Engineer: The target is an unannotated protein from an Actinomycetes bacterium: MPEPAPAPLAPSDPHRLGQAVGQLGMFSKRAGRICFGIVGALLDGDEVVDVLVQGRFGGEDGVAVATDRRVLFVNDREWKPDVQSLPYVHGLVVKGWQNDRTASLIFEFEGRTTTIEQIGDRELAQRVAALVRTRVA

The starting nanobody, numbered sequentially along its chain, is: QVQLQESGGGLVQAGGSLRLSCAGSGRNSPLTRVAWFRQAPGKEREFVSSILWIGGYRVYRDSVKGRFTIARDNAANAVYLQMNSLKPEDTAVYYCAALDLSTMIDYWGQGTQVTVSS

The predicted pose of the binder on its target:
Amino acid sequence: MPEPAPAPLAPSDPHRLGQAVGQLGMFSKRAGRICFGIVGALLDGDEVVDVLVQGRFGGEDGVAVATDRRVLFVNDREWKPDVQSLPYVHGLVVKGWQNDRTASLIFEFEGRTTTIEQIGDRELAQRVAALVRTRVA
Amino acid sequence: QVQLQESGGGLVQAGGSLRLSCAGSGRNSPLTRVAWFRQAPGKEREFVSSILWIGGYRVYRDSVKGRFTIARDNAANAVYLQMNSLKPEDTAVYYCAALDLSTMIDYWGQGTQVTVSS
Repeated sequence: MPEPAPAPLAPSDPHRLGQAVGQLGMFSKRAGRICFGIVGALLDGDEVVDVLVQGRFGGEDGVAVATDRRVLFVNDREWKPDVQSLPYVHGLVVKGWQNDRTASLIFEFEGRTTTIEQIGDRELAQRVAALVRTRVA
Repeated sequence: QVQLQESGGGLVQAGGSLRLSCAGSGRNSPLTRVAWFRQAPGKEREFVSSILWIGGYRVYRDSVKGRFTIARDNAANAVYLQMNSLKPEDTAVYYCAALDLSTMIDYWGQGTQVTVSS
């Protein structure tokens, strides 16, 4: 959805997570559905989601969620998900790669990397990268 | 603080059914994943099924899909595993586990024996 929502926060969508999920393509919504539930459990009470992408994280279906304070990575494993939290701090670098079908985002901080691959919603991947670069500048 | 209590195990002939119960599995947090694991003698503990308390999303090990059903009961604060068409290879100690997604702390029950005779 290209326009801003008229009511940016609703009681039934307290983190705007549902709104962000609504921007995903149909495949990504299906593949990420468990991850959206896990993300909802991990967000701080006043944390707001700006944009998210669905892809492969840690070898499993996962998401990267750009919020008002961090990029949160979650995948869907049978039992314990992998979780990575990258607050917006100086020194966090995001690099992007894409082809005709998918995108990948690579996040680097203090010699460590976090990668989400095979992102089907390439425009959303571009938005995540742009947002992170603005917030860590 | 989370105290999990499994019940419903026992001896059953192949093709039979059992219903396992895990009491206390959902009350401490709405952000709980509850799972059943099993361990046969000499084997590693393996995942059987899970349910995410909010939303009720269910996952099954391939070998039990279509035969086992996991369900929650909010009033009883319990999770059940309905096991149908049981096979000798389902013989194991079954463990209930709860994972608090907000802390990533897990809790385990003591296990209940399921024995399927051929």

Analyst: All structures and outcomes here are a structural model's predictions, plausible but not verified by measurement.

Engineer: What does L99K do? The binder's Leu99, in CDR3, rests against target Trp79 and Lys80.

Analyst: Predicted binding is greatly reduced, and the starting design remains the reference. The mutant has no reliable bound pose, probably because lysine replaces a hydrophobic contact with a positive charge beside the target's own Lys80.

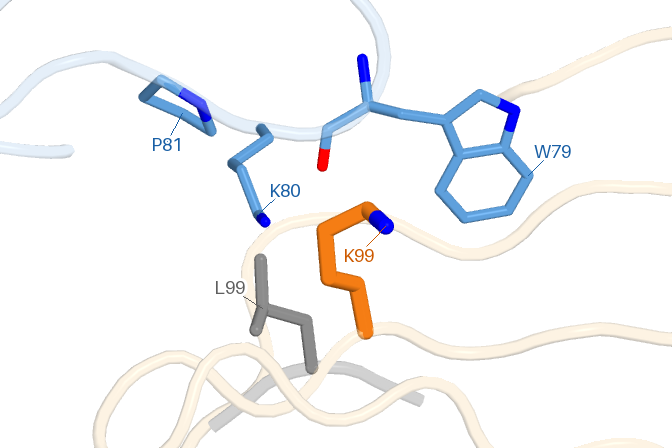
L99K beside target Trp79, Lys80 and Pro81, with the old side chain gray, the new one orange and target residues blue. The close-ups each come from a single predicted structure, whose polar contacts are dashed; a bond that most other predictions lack is treated as absent in the text.

Engineer: And L31S+L99F? The binder's Leu31, in CDR1, contacts target Ala41.

Analyst: This pair sharply reduces predicted binding and leaves the pose uncertain. Serine may give up a nonpolar contact, or phenylalanine may crowd target Trp79, but their effects cannot be separated.

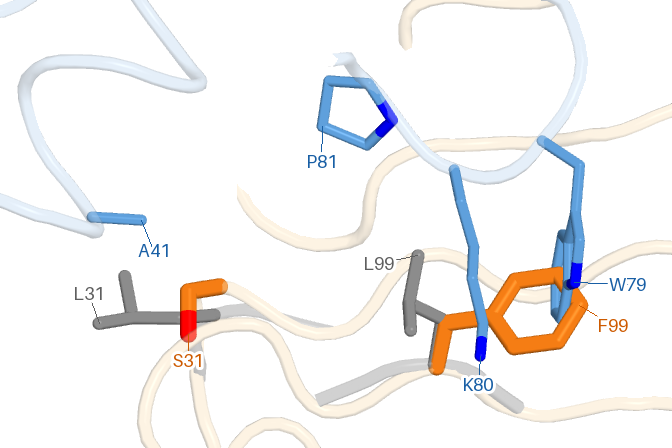
L31S+L99F laid onto the reference pose, near target Ala41, Trp79, Lys80 and Pro81.

Engineer: What about Y57V+A98K? Tyr57 in CDR2 lies against target Arg33 and Ile34, while Ala98 in CDR3 grazes target Trp79.

Analyst: Predicted binding is far lower, with no dependable placement of the binder. Losing the aromatic ring or adding a long, charged side chain near target Trp79 could be responsible.

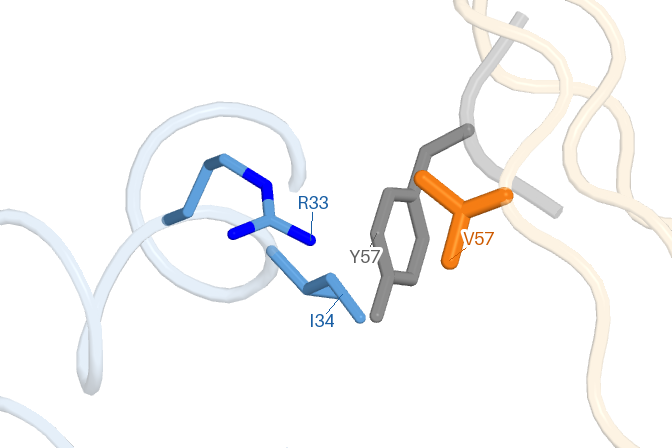
Y57V with target Arg33 and Ile34.

Engineer: How does L31G+L101A+D106W fare? Leu31 meets target Ala41; in CDR3, Leu101 touches target Pro81 and Asp106 forms a salt bridge with target Lys80.

Analyst: It strongly reduces predicted binding, and no convincing complex emerges. Two hydrophobic side chains are cut back and the salt bridge becomes impossible, any of which might matter.

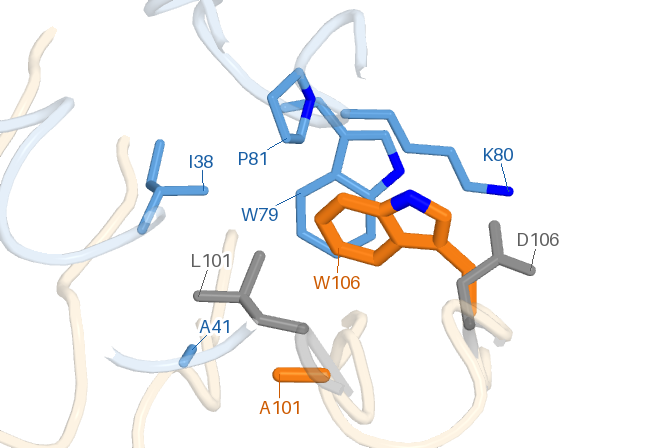
L101A and D106W laid onto the reference pose, near target Ile38, Ala41, Trp79, Lys80 and Pro81.

Engineer: Take T32Q+R33K+Y57A. In CDR1, Thr32 has no stable contact, while the binder's Arg33 pairs with target Asp76, leans on Trp79 and hydrogen-bonds to the Arg77 and Trp79 backbone. Binder Tyr57 meets target Arg33 and Ile34.

Analyst: Predicted binding is improved, and this mutant becomes the reference. Lys33 still leans on target Trp79 and bonds to the backbone of Glu78 and Trp79, without the salt bridge. Gln32 brushes target Ala41, and Ala57 only skims the tyrosine's former partners.

Elsewhere, binder Val59 reaches target Ile34, the Met104 backbone bonds to target Lys80, and Asp106 bonds to target Trp79. Smaller side chains at 33 and 57 may let the binder settle closer, though no single mutation can take the credit.

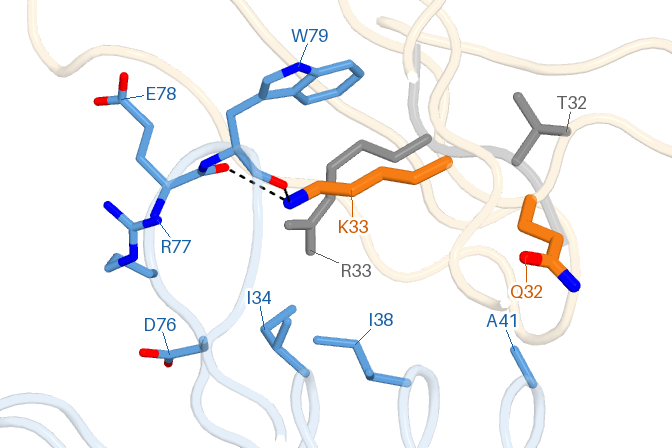
T32Q and R33K with target Ile34, Ile38, Ala41 and Asp76 through Trp79.

Engineer: What happens with D106L? The binder's Asp106 now sits against target Trp79 and Lys80, with a hydrogen bond to the first and a salt bridge to the second.

Analyst: A large reduction in predicted binding follows, and the pose becomes unreliable. Leucine has a similar shape but can make neither polar interaction, suggesting that the carboxylate is what counts.

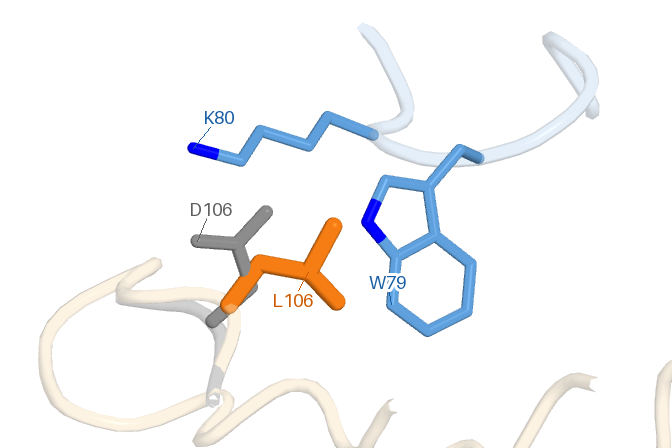
D106L laid onto the reference pose, beside target Trp79 and Lys80.

Engineer: And A57T+A98M+L101F? The binder's Ala57 skims target Arg33 and Ile34, Ala98 grazes target Trp79, and Leu101 contacts target Ile38 and Pro81.

Analyst: Predicted binding is greatly reduced. Thr57 lightly touches target Arg33 and Gly37, while Met98 and Phe101 keep their predecessors' partners. Binder Lys33 loses its bond to the target's Glu78 backbone, but these modest shifts hardly explain so large a drop.

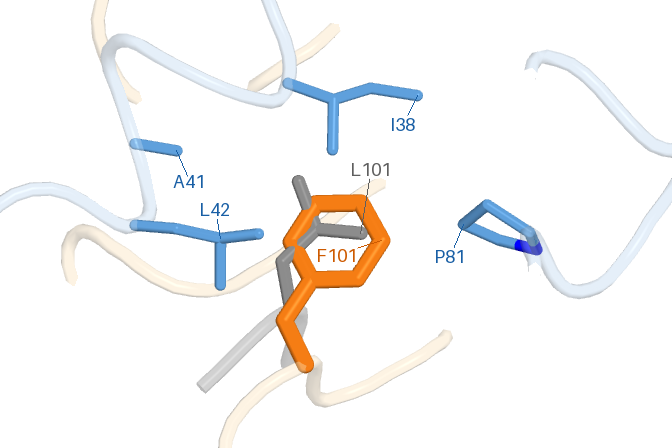
L101F with target Ile38, Ala41, Leu42 and Pro81.

Engineer: What of R58T? Arg58 in CDR2 makes only glancing contact with target Arg33 and Ile34.

Analyst: It improves predicted binding and joins the reference. Thr58 hydrogen-bonds through its backbone to target Arg33. Removing a positive charge near that arginine plausibly eases repulsion and lets the main chain approach.

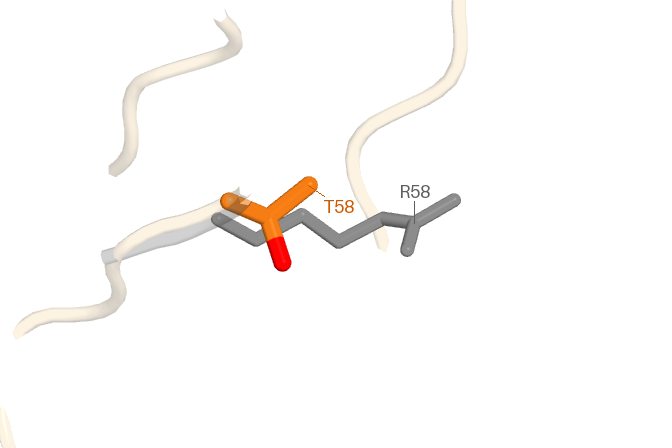
R58T on the binder, with no target residue close enough to be drawn.

Engineer: How about A35L? Ala35 in CDR1 sits against target Trp79.

Analyst: Predicted binding falls steeply, with no trustworthy pose. Alanine's small methyl group probably leaves room for the tryptophan ring, which leucine would obstruct.

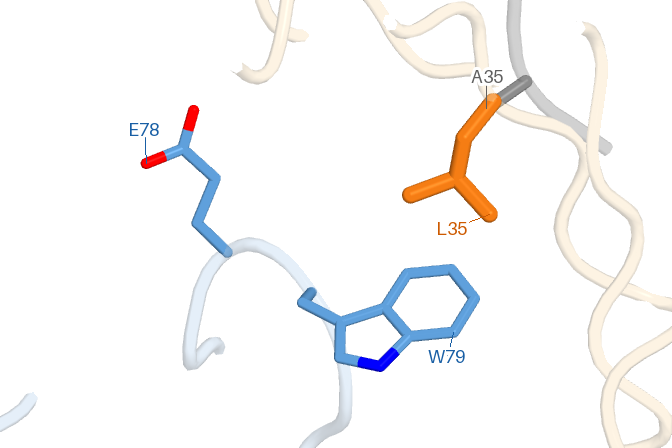
A35L beside target Glu78 and Trp79.

Engineer: What does L99Y+L101F give? The binder's Leu99 contacts target Trp79 and Lys80, and its Leu101 meets target Pro81.

Analyst: Predicted binding is much reduced, and the binder finds no clear placement. The rings may be too bulky or rigid for spaces that suit leucine, although neither mutation is isolated.

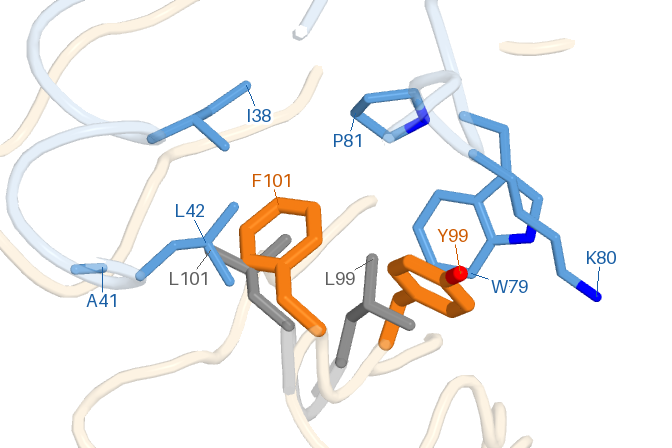
L99Y+L101F with target Ile38, Ala41, Leu42 and Trp79 through Pro81.

Engineer: And S102R? Ser102 in CDR3 just brushes target Leu42.

Analyst: Predicted binding improves, so the reference takes on Arg102. It lies along target Leu42 and hydrogen-bonds to the backbone of Ala41, Leu42 and Leu43. Backbone carbonyls are often exposed where a helix ends, which likely suits a long, positively charged hydrogen-bond donor.

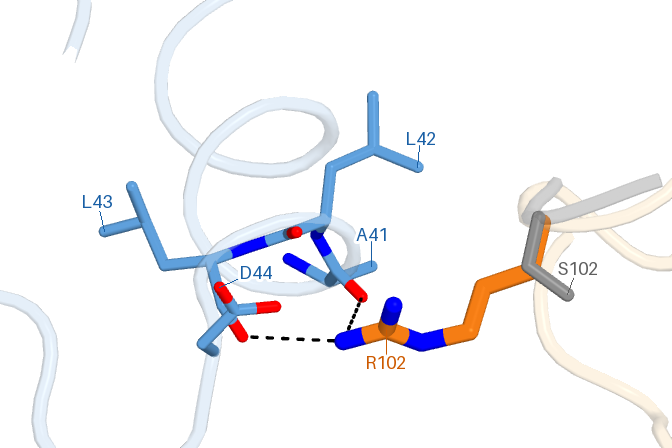
S102R with target Ala41, Leu42, Leu43 and Asp44.

Engineer: What about G56R? Gly56 in CDR2 has no lasting contact with the target.

Analyst: Predicted binding is essentially unchanged, and the reference keeps glycine. Arg56 finds no consistent partner either. Binder Lys33 gains a bond to the target's Arg77 backbone, without evident benefit.

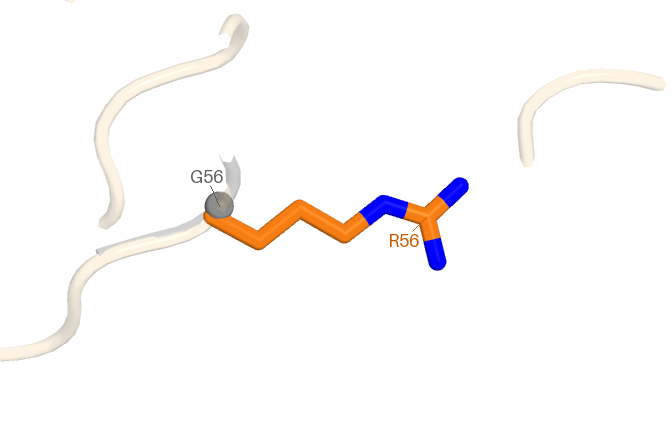
G56R on the binder, with no target residue near enough to be drawn.

Engineer: Consider P30I+L52I. Pro30 in CDR1 has no regular partner, while Leu52 in CDR2 covers target Ile34, Gly37 and Ile38.

Analyst: The pair improves predicted binding, and both mutations enter the reference. Ile30 still lacks a stable contact and Ile52 keeps the same partners. However, binder Ile54 now meets target Gly40 and Ala41, and Ala57 settles against target Ile34. CDR2 may fit the helix more snugly, through altered branching at 52, removal of the proline, or both.

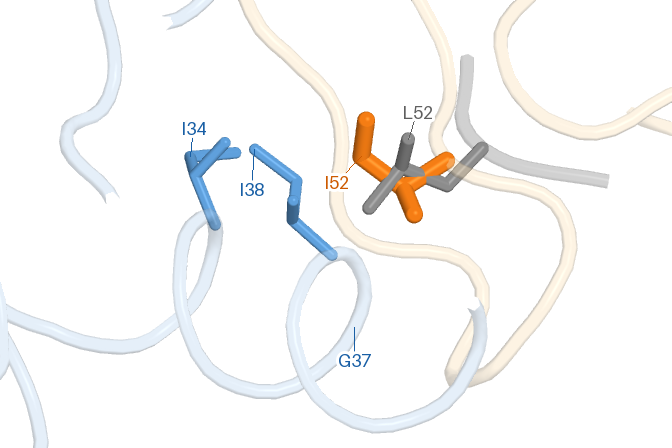
L52I with target Ile34, Gly37 and Ile38.

Engineer: How does I52T+L99Y+L101Y compare? The binder's Ile52 covers that helix patch, Leu99 meets target Trp79 and Lys80, and Leu101 meets target Ile38 and Pro81.

Analyst: Predicted binding is severely reduced, and no credible pose remains. Threonine brings a hydroxyl to a nonpolar patch, and the tyrosines may crowd CDR3's contacts. That fits the earlier aromatic mutants without identifying one cause.

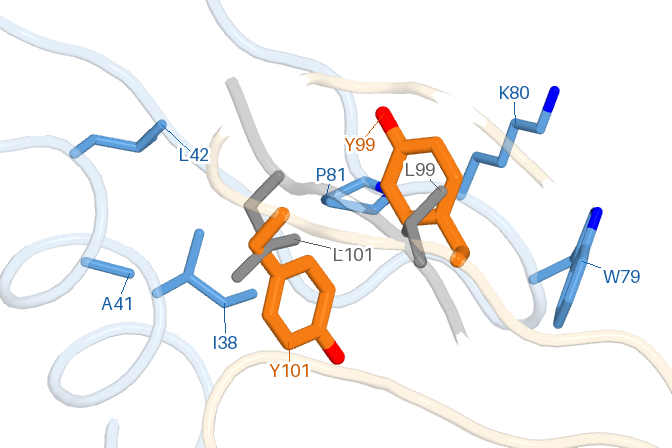
L99Y and L101Y with target Ile38, Ala41, Leu42 and Trp79 through Pro81.

Engineer: And K33R+I52L+A57T? The binder's Lys33 leans on target Trp79 and bonds to the backbone of Arg77, Glu78 and Trp79. Its Ile52 covers target Ile34, Gly37 and Ile38, and its Ala57 touches target Ile34.

Analyst: This greatly reduces predicted binding. Binder Arg33 retains only the contact and backbone bond with target Trp79. Thr57 still touches target Ile34, but Leu52 loses it, and binder Ile54 leaves target Gly40 and Ala41. The mutations together seem to loosen the fit to both helix and loop.

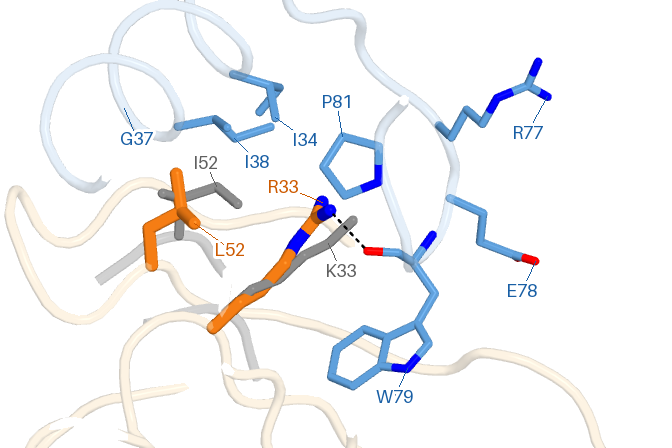
K33R and I52L with target Ile34, Gly37, Ile38, Arg77 through Trp79, and Pro81.

Engineer: Which design comes out best overall?

Analyst: The one carrying P30I+T32Q+R33K+L52I+Y57A+R58T+S102R. Its predicted binding is greatly improved over the start, and its interface is modelled with confidence.

Its sequence is: QVQLQESGGGLVQAGGSLRLSCAGSGRNSILQKVAWFRQAPGKEREFVSSIIWIGGATVYRDSVKGRFTIARDNAANAVYLQMNSLKPEDTAVYYCAALDLRTMIDYWGQGTQVTVSS

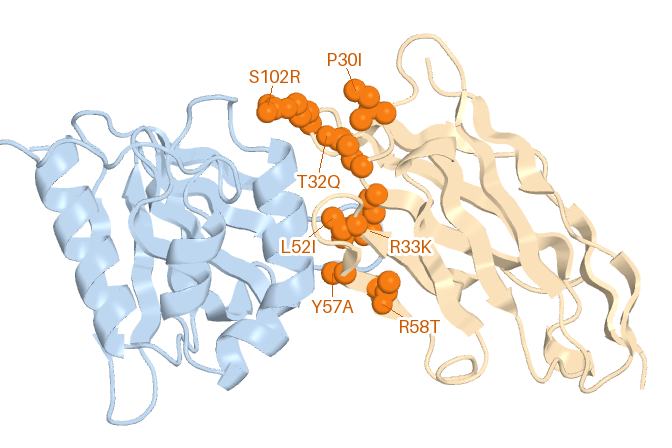
The final complex, with the target pale blue, the binder pale orange and side chains that differ from the start as orange spheres.

Engineer: What does this target want from a binder?

Analyst: The predictions favor enclosing target Trp79 with binder Lys33, Ala35, Phe37, Ala97, Leu99 and Asp106. Single mutations support a small side chain at 35, a hydrophobic one at 99, and a carboxylate at 106 to pair with target Lys80. They also favor threonine over arginine at 58, near target Arg33, and arginine at 102, which in the final model bonds to the backbone at the helix end and forms a salt bridge with target Asp44.

Combined mutations give less certain support to lysine at 33 for bonding to the target loop's backbone, and to isoleucine at 52 and alanine at 57 against the helix.

The predictions argue against enlarging binder Ala35, putting positive charge at 58 or 99, or removing the acid at 106. Aromatic rings at 99 or 101 also look unfavorable, though they appear only alongside other mutations.